Redesigning an antibody Fv against a DUF5666 protein

The target is a DUF5666 domain-containing protein from Desulfobulbus: MAVVSVASGAQAATVNTEHSLAQLTGIGIYILEVDTSELQAGDTLEIRLKTTCRPTDDLKDAKVETISGAQVDKNWHSVPLPLASGDQIAATITQTAGTGRTFPWNLMRM

The starting Fv, with heavy and light chains each numbered sequentially: VH: QVQLVESGGGVVQPGRSLRLSCAASGFNSKYSVMHWVRQAPGKGLEWVAVIDPNGDKTYYTDSVKGRFTISRDNSKNTLYLQMNTLRAEDTAVYYCARDLLIIADKPSSIMDVWGKGTTVTVSS VL: DIQMTQSPSSLSASVGDRVTITCRASQSISNYLNWYQQKPGKAPKLLIYAASILQSGVPSRFSGSGSGTDFTLTISSLQPEDFATYYCQQSYDYRTTFGGGTKVEIK

In silico complex, binder last:
């Protein structure tokens, strides 16, 4: 089973704006990676993954992580999130404090 | 099971109208960009229209602008294509299709699920 | 609109053959190129997107390559179930367009 990038980009964040990175469907196990190299003291970034519990349900938060300041480990990875047939996943970032930064990101499937 | 099923096709005379429906099941279609694509007999695929998840943004191929209207009812998990002023060249199998992904609020136009198709024949 | 030119328009091959289908865009479309398989009387099925990413559930004998204007779909070992028409599609522009198709027939 190969790991593939299904979507990627670089998001310039506007402070207090939730930016949609990707939203998709498809069977698989998904991991989001975010490069947090630009974070500095005074910055706060919220990384959010939403999934459907059942195929027809609404998207709800599955993993929300808040990180602040300069990071020793630059490449942040989510926990693996499984999608069955009909399930959906959405990934967002929101910078809630500091100066807007740019965050490269990559959504992978295995 | 993820499924799209079109209905509403038929044989009509030029100048008449038809309304196609596409019923979605096995997923919550209100989060999906949806498309209509058609295929004339013995010919290739032609994109017709796209609608965003909220139904606010719609786009059409030039040959159908002003005549066709794409719409959706998210409470019924259903996509529609209203086809007015039909012409012989509109004769085709019409498919609805789901867009695979949205990157930074921009539809990908990668169509991962297709319906079975419904046939529209425009002849005098 | 961006025109997509497929070649050949048809081909015949034996089970086990390596089959190559090409698609050329009238302008650069980066990697925004998708491949579909359509069997007679059936809807198209997504095989490959972003030029080279295999859709879930598609056999590994299918592969895609290319970027810019020239793209290739390869079937490494043709199987009887691969008899179909194959379409490329550019998704660079919202006015997405399809190639004319390549019909693959089994000898």
């Amino acid at each position: 089973m190969a790991v593939v990038s299904v979507a990627s980009g670089a998001q310039a964040a506007t402070v207090n704006t939730e930016h949609s990175l990707a939203q998709l469907t498809g069977i698989g196990i998904y991991i989001l990676e975010v490069d947090t190299s630009e974070l500095q003291a005074g910055d706060t970034l919220e990384i959010r993954l939403k999934t459907t519990c059942r195929p027809t349900d609404d998207l709800k938060d599955a993993k929300v992580e808040t990180i602040s300041g300069a990071q020793v480990d630059k490449n942040w990875h989510s926990v693996p999130l499984p999608l069955a047939s009909g399930d959906q996943i959405a990934a967002t970032i929101t910078q809630t404090a500091g100066t807007g930064r740019t965050f490269p990101w990559n959504l992978m499937r295995m | 099971q993820v499924q799209l099923v079109e209905s509403g096709g038929g044989v009509v005379q030029p100048g008449r109208s038809l309304r196609l429906s596409c019923a979605a099941s096995g997923f919550n279609s209100k989060y999906s960009v949806m498309h209509w694509v058609r295929q004339a007999p013995g010919k290739g695929l032609e994109w017709v229209a796209v609608i965003d998840p909220n139904g606010d943004k719609t786009y059409y191929t030039d040959s159908v602008k002003g005549r066709f209207t794409i719409s959706r009812d998210n409470s019924k998990n259903t996509l529609y294509l209203q086809m007015n002023t039909l012409r012989a060249e509109d004769t085709a199998v019409y498919y609805c299709a789901r867009d695979l992904l949205i990157i930074a609020d921009k539809p990908s136009s990668i169509m991962d699920v297709w319906g079975k198709g419904t046939t529209v024949t425009v002849s005098s | 609109d961006i025109q997509m030119t497929q070649s050949p328009s048809s081909l015949s091959a034996s089970v086990g053959d390596r089959v190559t289908i090409t698609c050329r865009a009238s302008q650069s479309i980066s990697n925004y190129l998708n491949w579909y398989q359509q069997k007679p009387g059936k809807a198209p099925k997504l095989l490959i997107y972003a030029a080279s990413i295999l859709q879930s559930g598609v056999p590994s004998r299918f592969s895609g390559s290319g970027s810019g204007t020239d793209f290739t779909l390869t079937i490494s070992s043709l199987q009887p179930e691969d008899f179909a028409t194959y379409y490329c599609q550019q998704s660079y522009d919202y006015r997405t367009t399809f190639g004319g198709g390549t019909k693959v027939e089994i000898k």

Every structure and every change in binding described here is predicted, and none is measured.

The first trial makes the swap heavy F27W in CDR-H1 of the starting design, the initial reference. The phenylalanine rests against target loop residue G86. Predicted affinity rises, and the variant becomes the reference. Tryptophan keeps that contact, and heavy L101 now reaches target A7. Glycine leaves its backbone accessible, and a broader ring probably covers it better.

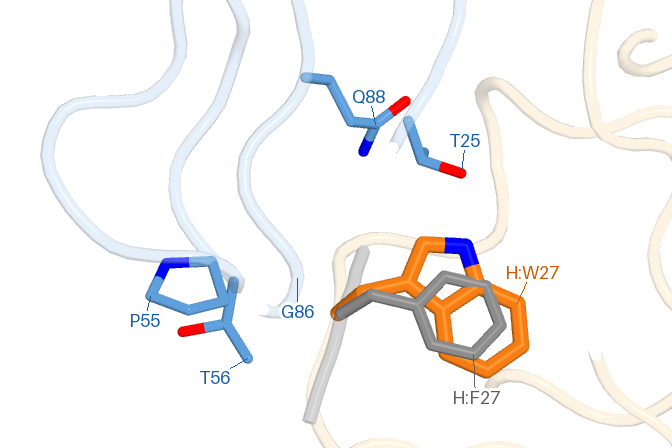
Heavy F27W near target P55, G86 and Q88, with the old side chain gray, the new one orange and target residues blue. These views use one predicted model apiece and draw its polar contacts as dashes; a bond that most other predictions lack is treated as absent in the text.

Next comes heavy N28H. This CDR-H1 asparagine hydrogen-bonds along the target's P55–D58 loop and, through its backbone, to target Q88. The modelled interaction gets much weaker, and the swap is dropped. Histidine retains the bonds to target P55 and T56 but loses those to D57, D58 and Q88, while heavy L101 leaves target A7. The ring apparently cannot reproduce the compact amide's bonding geometry.

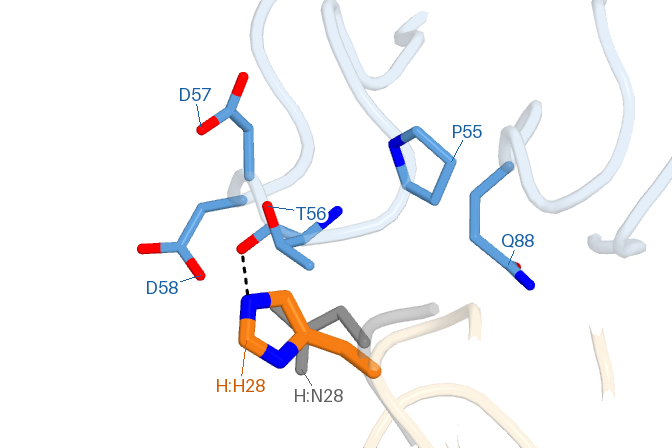
Heavy N28H with target P55, T56, D57, D58 and Q88.

The third trial combines heavy W27F, over target G86, with heavy Y31F. The tyrosine lies against target D58, L59 and Q88 and hydrogen-bonds to the L59 backbone. The pair underperforms badly in silico and is set aside. Heavy F27 still meets G86, but heavy F31 loses the L59 bond and the Q88 contact. The missing hydroxyl plausibly adds to the cost of giving up tryptophan.

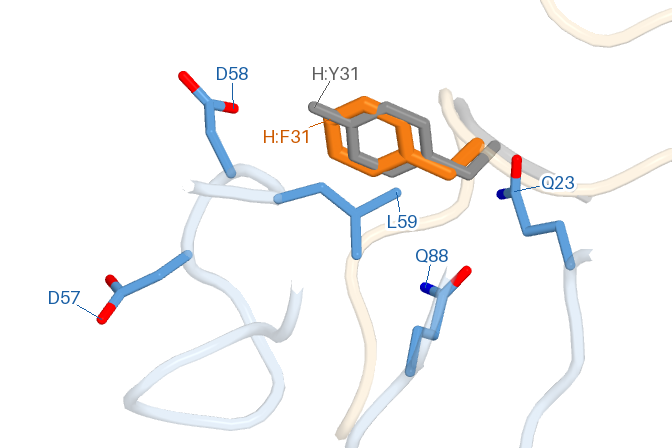
Heavy Y31F with target Q23, D58, L59 and Q88.

Heavy D52N and heavy L100M are tried together. The CDR-H2 aspartate has no lasting target contact, and the CDR-H3 leucine bonds backbone to backbone with target T25. This design is more likely to bind, by the model, and replaces the reference. Methionine keeps the backbone bond and asparagine stays out of steady contact, so the contacts neither explain the gain nor assign it to one swap.

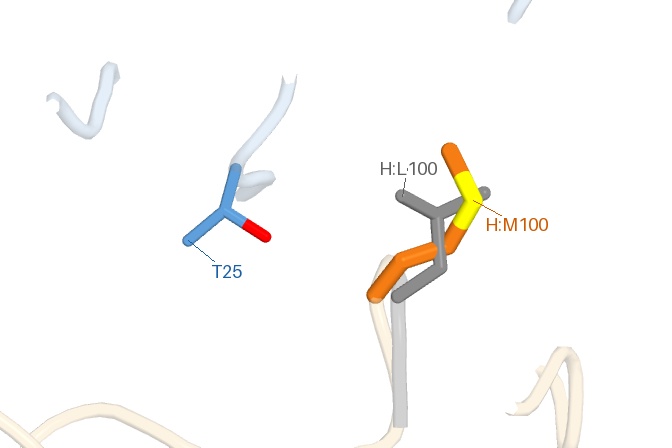
Heavy L100M beside target T25.

In the fifth trial, heavy S32H replaces a CDR-H1 serine that only grazes target Q88. Predicted affinity falls steeply, and serine stays. The variant cannot be placed reliably on the target. Histidine may be too large for the site, but there are no dependable contacts to support that idea.

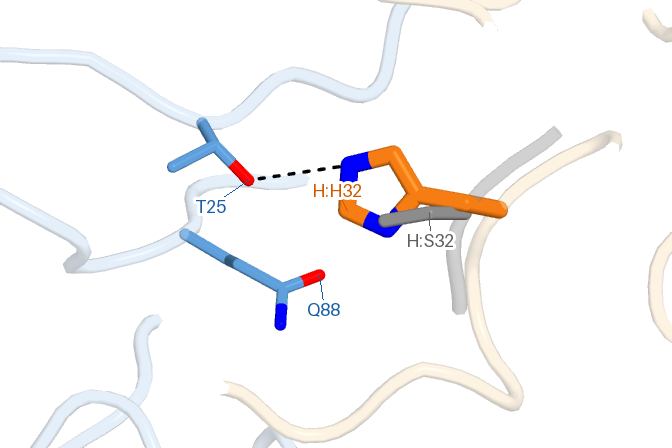
Heavy S32H near target T25 and Q88.

Heavy K30Y exchanges a CDR-H1 lysine that forms a salt bridge with target D58. Predicted affinity is lower, so the reference stands. Tyrosine hydrogen-bonds to D58, while heavy N28 loses its bond to target T56 and its close fit against D57. A neutral hydroxyl seems a poorer partner for this acidic loop than a positive charge.

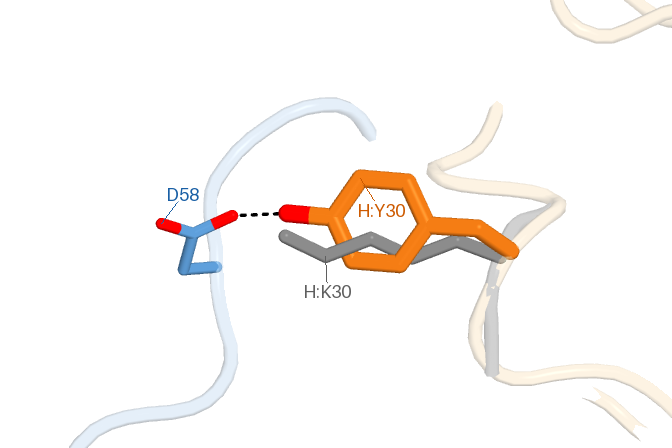
Heavy K30Y beside target D58.

The seventh trial makes light Y49F in the framework and light L54F in CDR-L2. Both original residues hydrogen-bond to target R109, the leucine through its backbone. The modelled interaction gets stronger, and both swaps enter the reference. Light F49 trades its bond for contact with target V6, and light F54 keeps the backbone bond. A nonpolar ring may suit the valine on that strand, although either swap could be responsible.

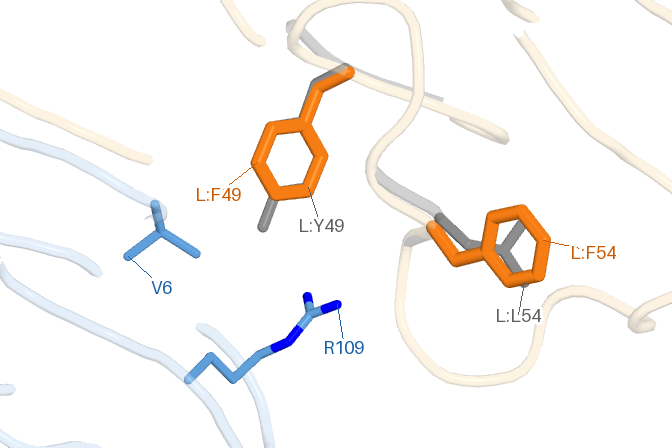
Light Y49F and L54F with target V6 and R109.

Heavy D105R and heavy D112H then replace two CDR-H3 aspartates, which in the reference just skim target S20 and T25, respectively. By the model, the variant is far less likely to bind, and neither swap is kept. Arginine only brushes target E18 and S20, histidine settles against T25, and heavy N28 loses its bond to target T56. These small shifts hardly explain the loss, which may reflect the altered charge or shape of CDR-H3.

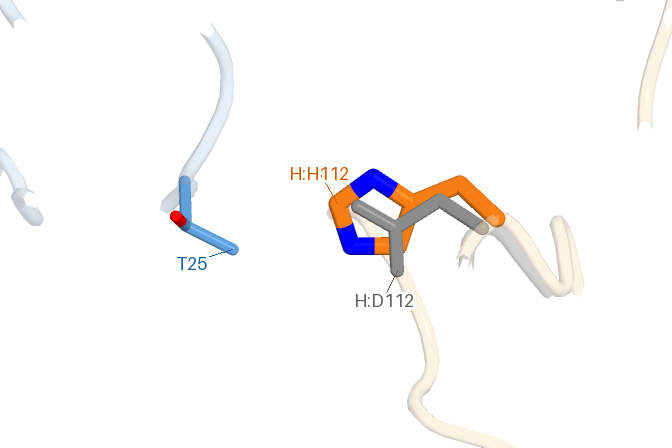
Heavy D112H beside target T25.

The ninth trial pairs heavy Y31R with light S56E. The tyrosine sits against target D58, L59 and Q88, and the CDR-L2 serine has a glancing contact with target I27. Predicted affinity is much lower, leaving the reference unchanged. Arginine forms a salt bridge with D58 but gives up the L59 backbone bond and the Q88 contact, while glutamate leans on I27. Heavy N28 also loses its bond to target Q88, and light F49 leaves target V6. The new ion pair apparently cannot offset these losses, and a carboxylate beside isoleucine may carry its own cost.

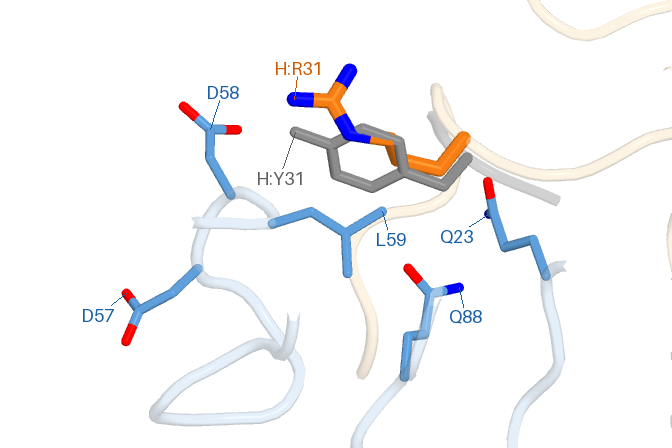
Heavy Y31R with target Q23, D58, L59 and Q88.

Heavy W27Q puts a flexible amide in place of the ring covering target G86. The swap underperforms by a wide margin in silico and is discarded. No trustworthy bound arrangement emerges, so the new contacts are unknown. Together with tryptophan's advantage over phenylalanine, the result suggests that this position needs a broad aromatic face.

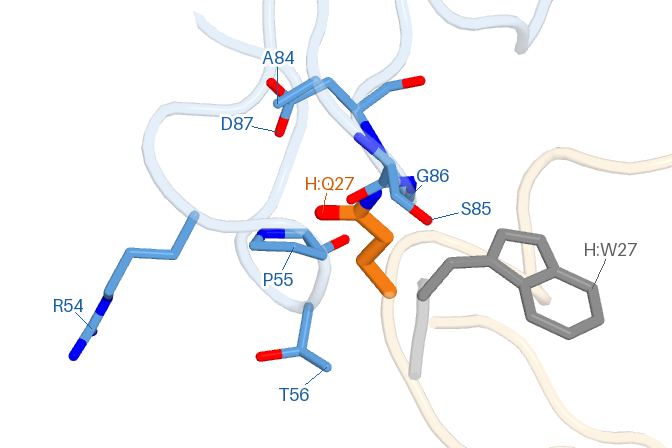
Heavy W27Q, laid onto the earlier design's pose, near target P55, T56, S85 and G86.

The eleventh trial restores two starting residues through heavy W27F and light F49Y, at positions touching target G86 and V6, respectively. Predicted affinity falls, and the reference holds. The smaller heavy-chain ring still meets G86, light Y49 exchanges V6 for its old bond to target R109, and heavy N28 fits less closely against target D57. Reduced nonpolar contact is a plausible cause, but the light-chain swap's share is unknown.

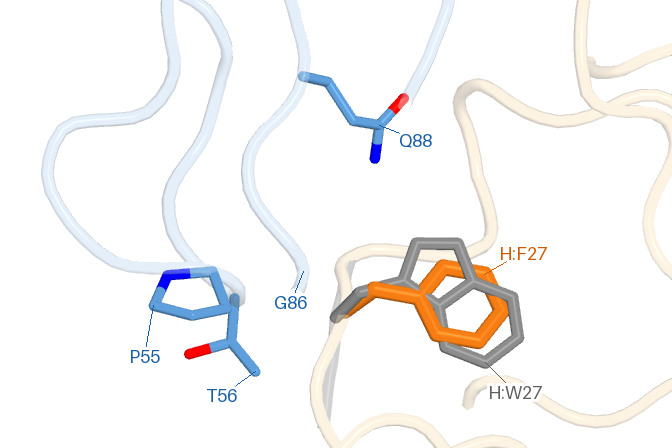
Heavy W27F with target P55, T56, G86 and Q88.

Heavy Y31L is tried with light I53L. The tyrosine bonds to the target L59 backbone, and the CDR-L2 isoleucine touches target V4. The modelled interaction gets weaker, and the pair is dropped. Heavy L31 still touches target L59 and Q88 but lacks that bond and the D58 contact. Light L53 spans target V4 and V6, while light F49 loses V6. Keeping Q88 may be why this loss is milder than with phenylalanine or arginine at heavy 31, though each came with a different companion swap.

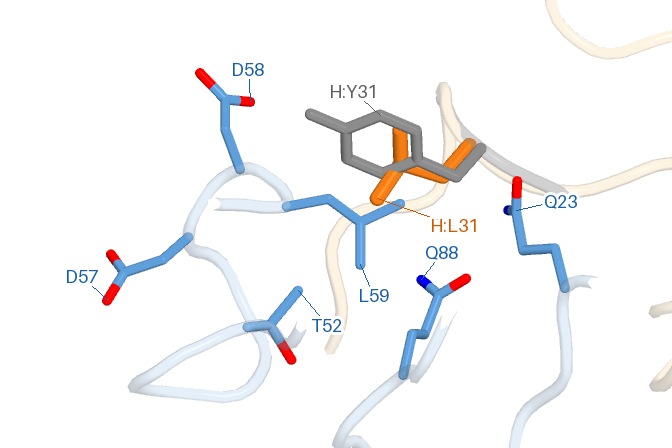
Heavy Y31L with target Q23, D58, L59 and Q88.

The thirteenth trial joins heavy W27F, over target G86, to heavy A104P. This CDR-H3 alanine pairs its backbone with that of target strand residue L21. Predicted affinity falls sharply, and neither swap carries forward. The G86 contact survives and proline touches target S20, but the L21 bond is gone. Heavy I103 also leaves target W105, and heavy N28 loosens against target D57. Proline has no amide hydrogen and restricts the backbone, so it probably disrupts the strand pairing, adding to the cost of the smaller ring.

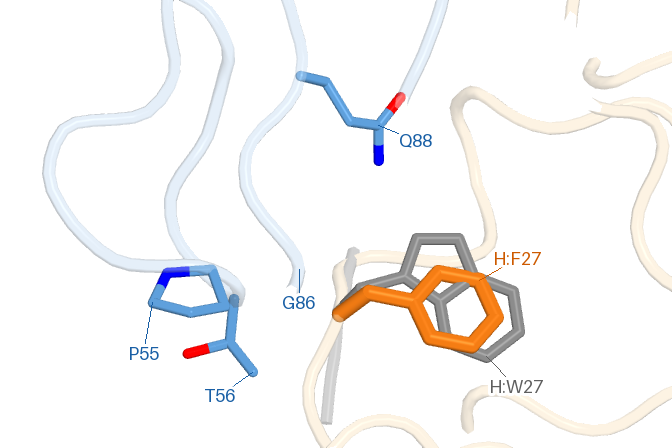
Heavy W27F near target P55, T56, G86 and Q88.

Heavy W27F is also combined with heavy A104F, again changing the residues that meet target G86 and L21. The model makes this variant much less likely to bind, and the reference remains. Heavy F27 keeps G86, and heavy F104 preserves the L21 backbone bond while reaching target G9, A10, Q11 and W105. Heavy N28 again loosens against target D57. The added contacts do not rescue the design, perhaps because the bulk strains CDR-H3, though its effect cannot be separated from the loss of tryptophan.

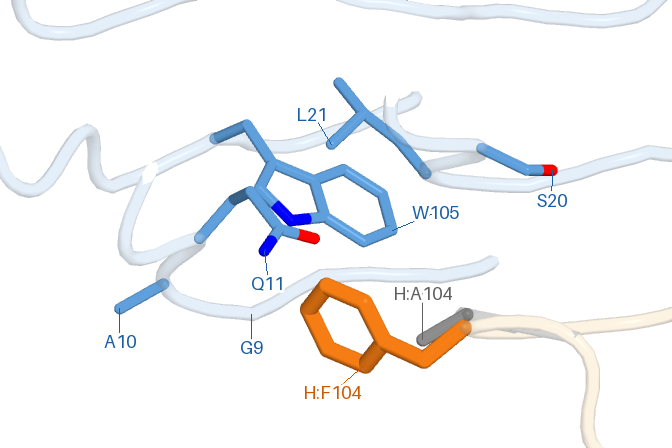
Heavy A104F with target G9, A10, Q11, L21 and W105.

The best design is the reference from the seventh trial, carrying heavy F27W, D52N and L100M with light Y49F and L54F. Its predicted affinity is far higher than that of the starting Fv.

Its sequence is: VH: QVQLVESGGGVVQPGRSLRLSCAASGWNSKYSVMHWVRQAPGKGLEWVAVINPNGDKTYYTDSVKGRFTISRDNSKNTLYLQMNTLRAEDTAVYYCARDMLIIADKPSSIMDVWGKGTTVTVSS VL: DIQMTQSPSSLSASVGDRVTITCRASQSISNYLNWYQQKPGKAPKLLIFAASIFQSGVPSRFSGSGSGTDFTLTISSLQPEDFATYYCQQSYDYRTTFGGGTKVEIK

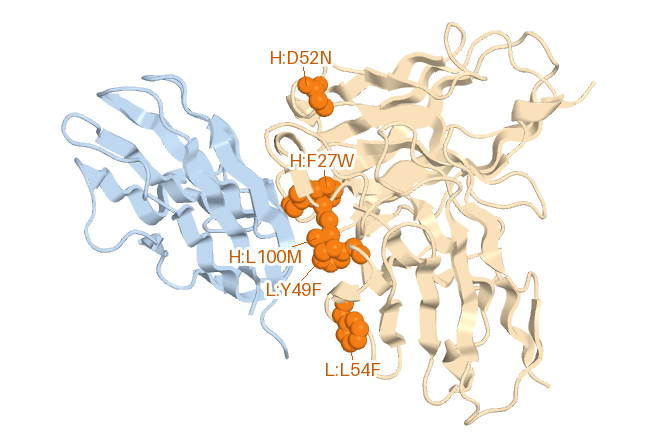
The final complex, with the target pale blue, the binder pale orange and side chains that differ from the start as orange spheres.

The predictions favor a closely fitted CDR-H1. That means tryptophan at heavy 27 over target G86, a compact amide at heavy 28 along the target's P55–D58 loop, and a positive charge at heavy 30 for target D58. Tyrosine at heavy 31 supplies both a ring and a hydroxyl for the target L59 backbone, and heavy 32 fares better as serine than as histidine.

In CDR-H3, the favored design bonds the backbones of heavy 100, 102 and 104 to target T25, Q23 and L21, with heavy R98 also engaging T25. Nonpolar heavy L101 and I103 cover target A7, L24 and W105. Light F49 and I53 offer nonpolar surfaces to target V6 and V4, and the light F54 backbone bonds to target R109. Heavy N52 with M100, and light F49 with F54, are supported only as pairs.

The predictions argue against shrinking the ring at heavy 27, placing histidine at heavy 28 or 32, or trading the heavy 30 lysine for tyrosine. Less certainly, since those swaps came with others, they also disfavor replacing heavy Y31, putting proline or a bulky ring at heavy 104, and exchanging heavy D105 and D112 together for arginine and histidine.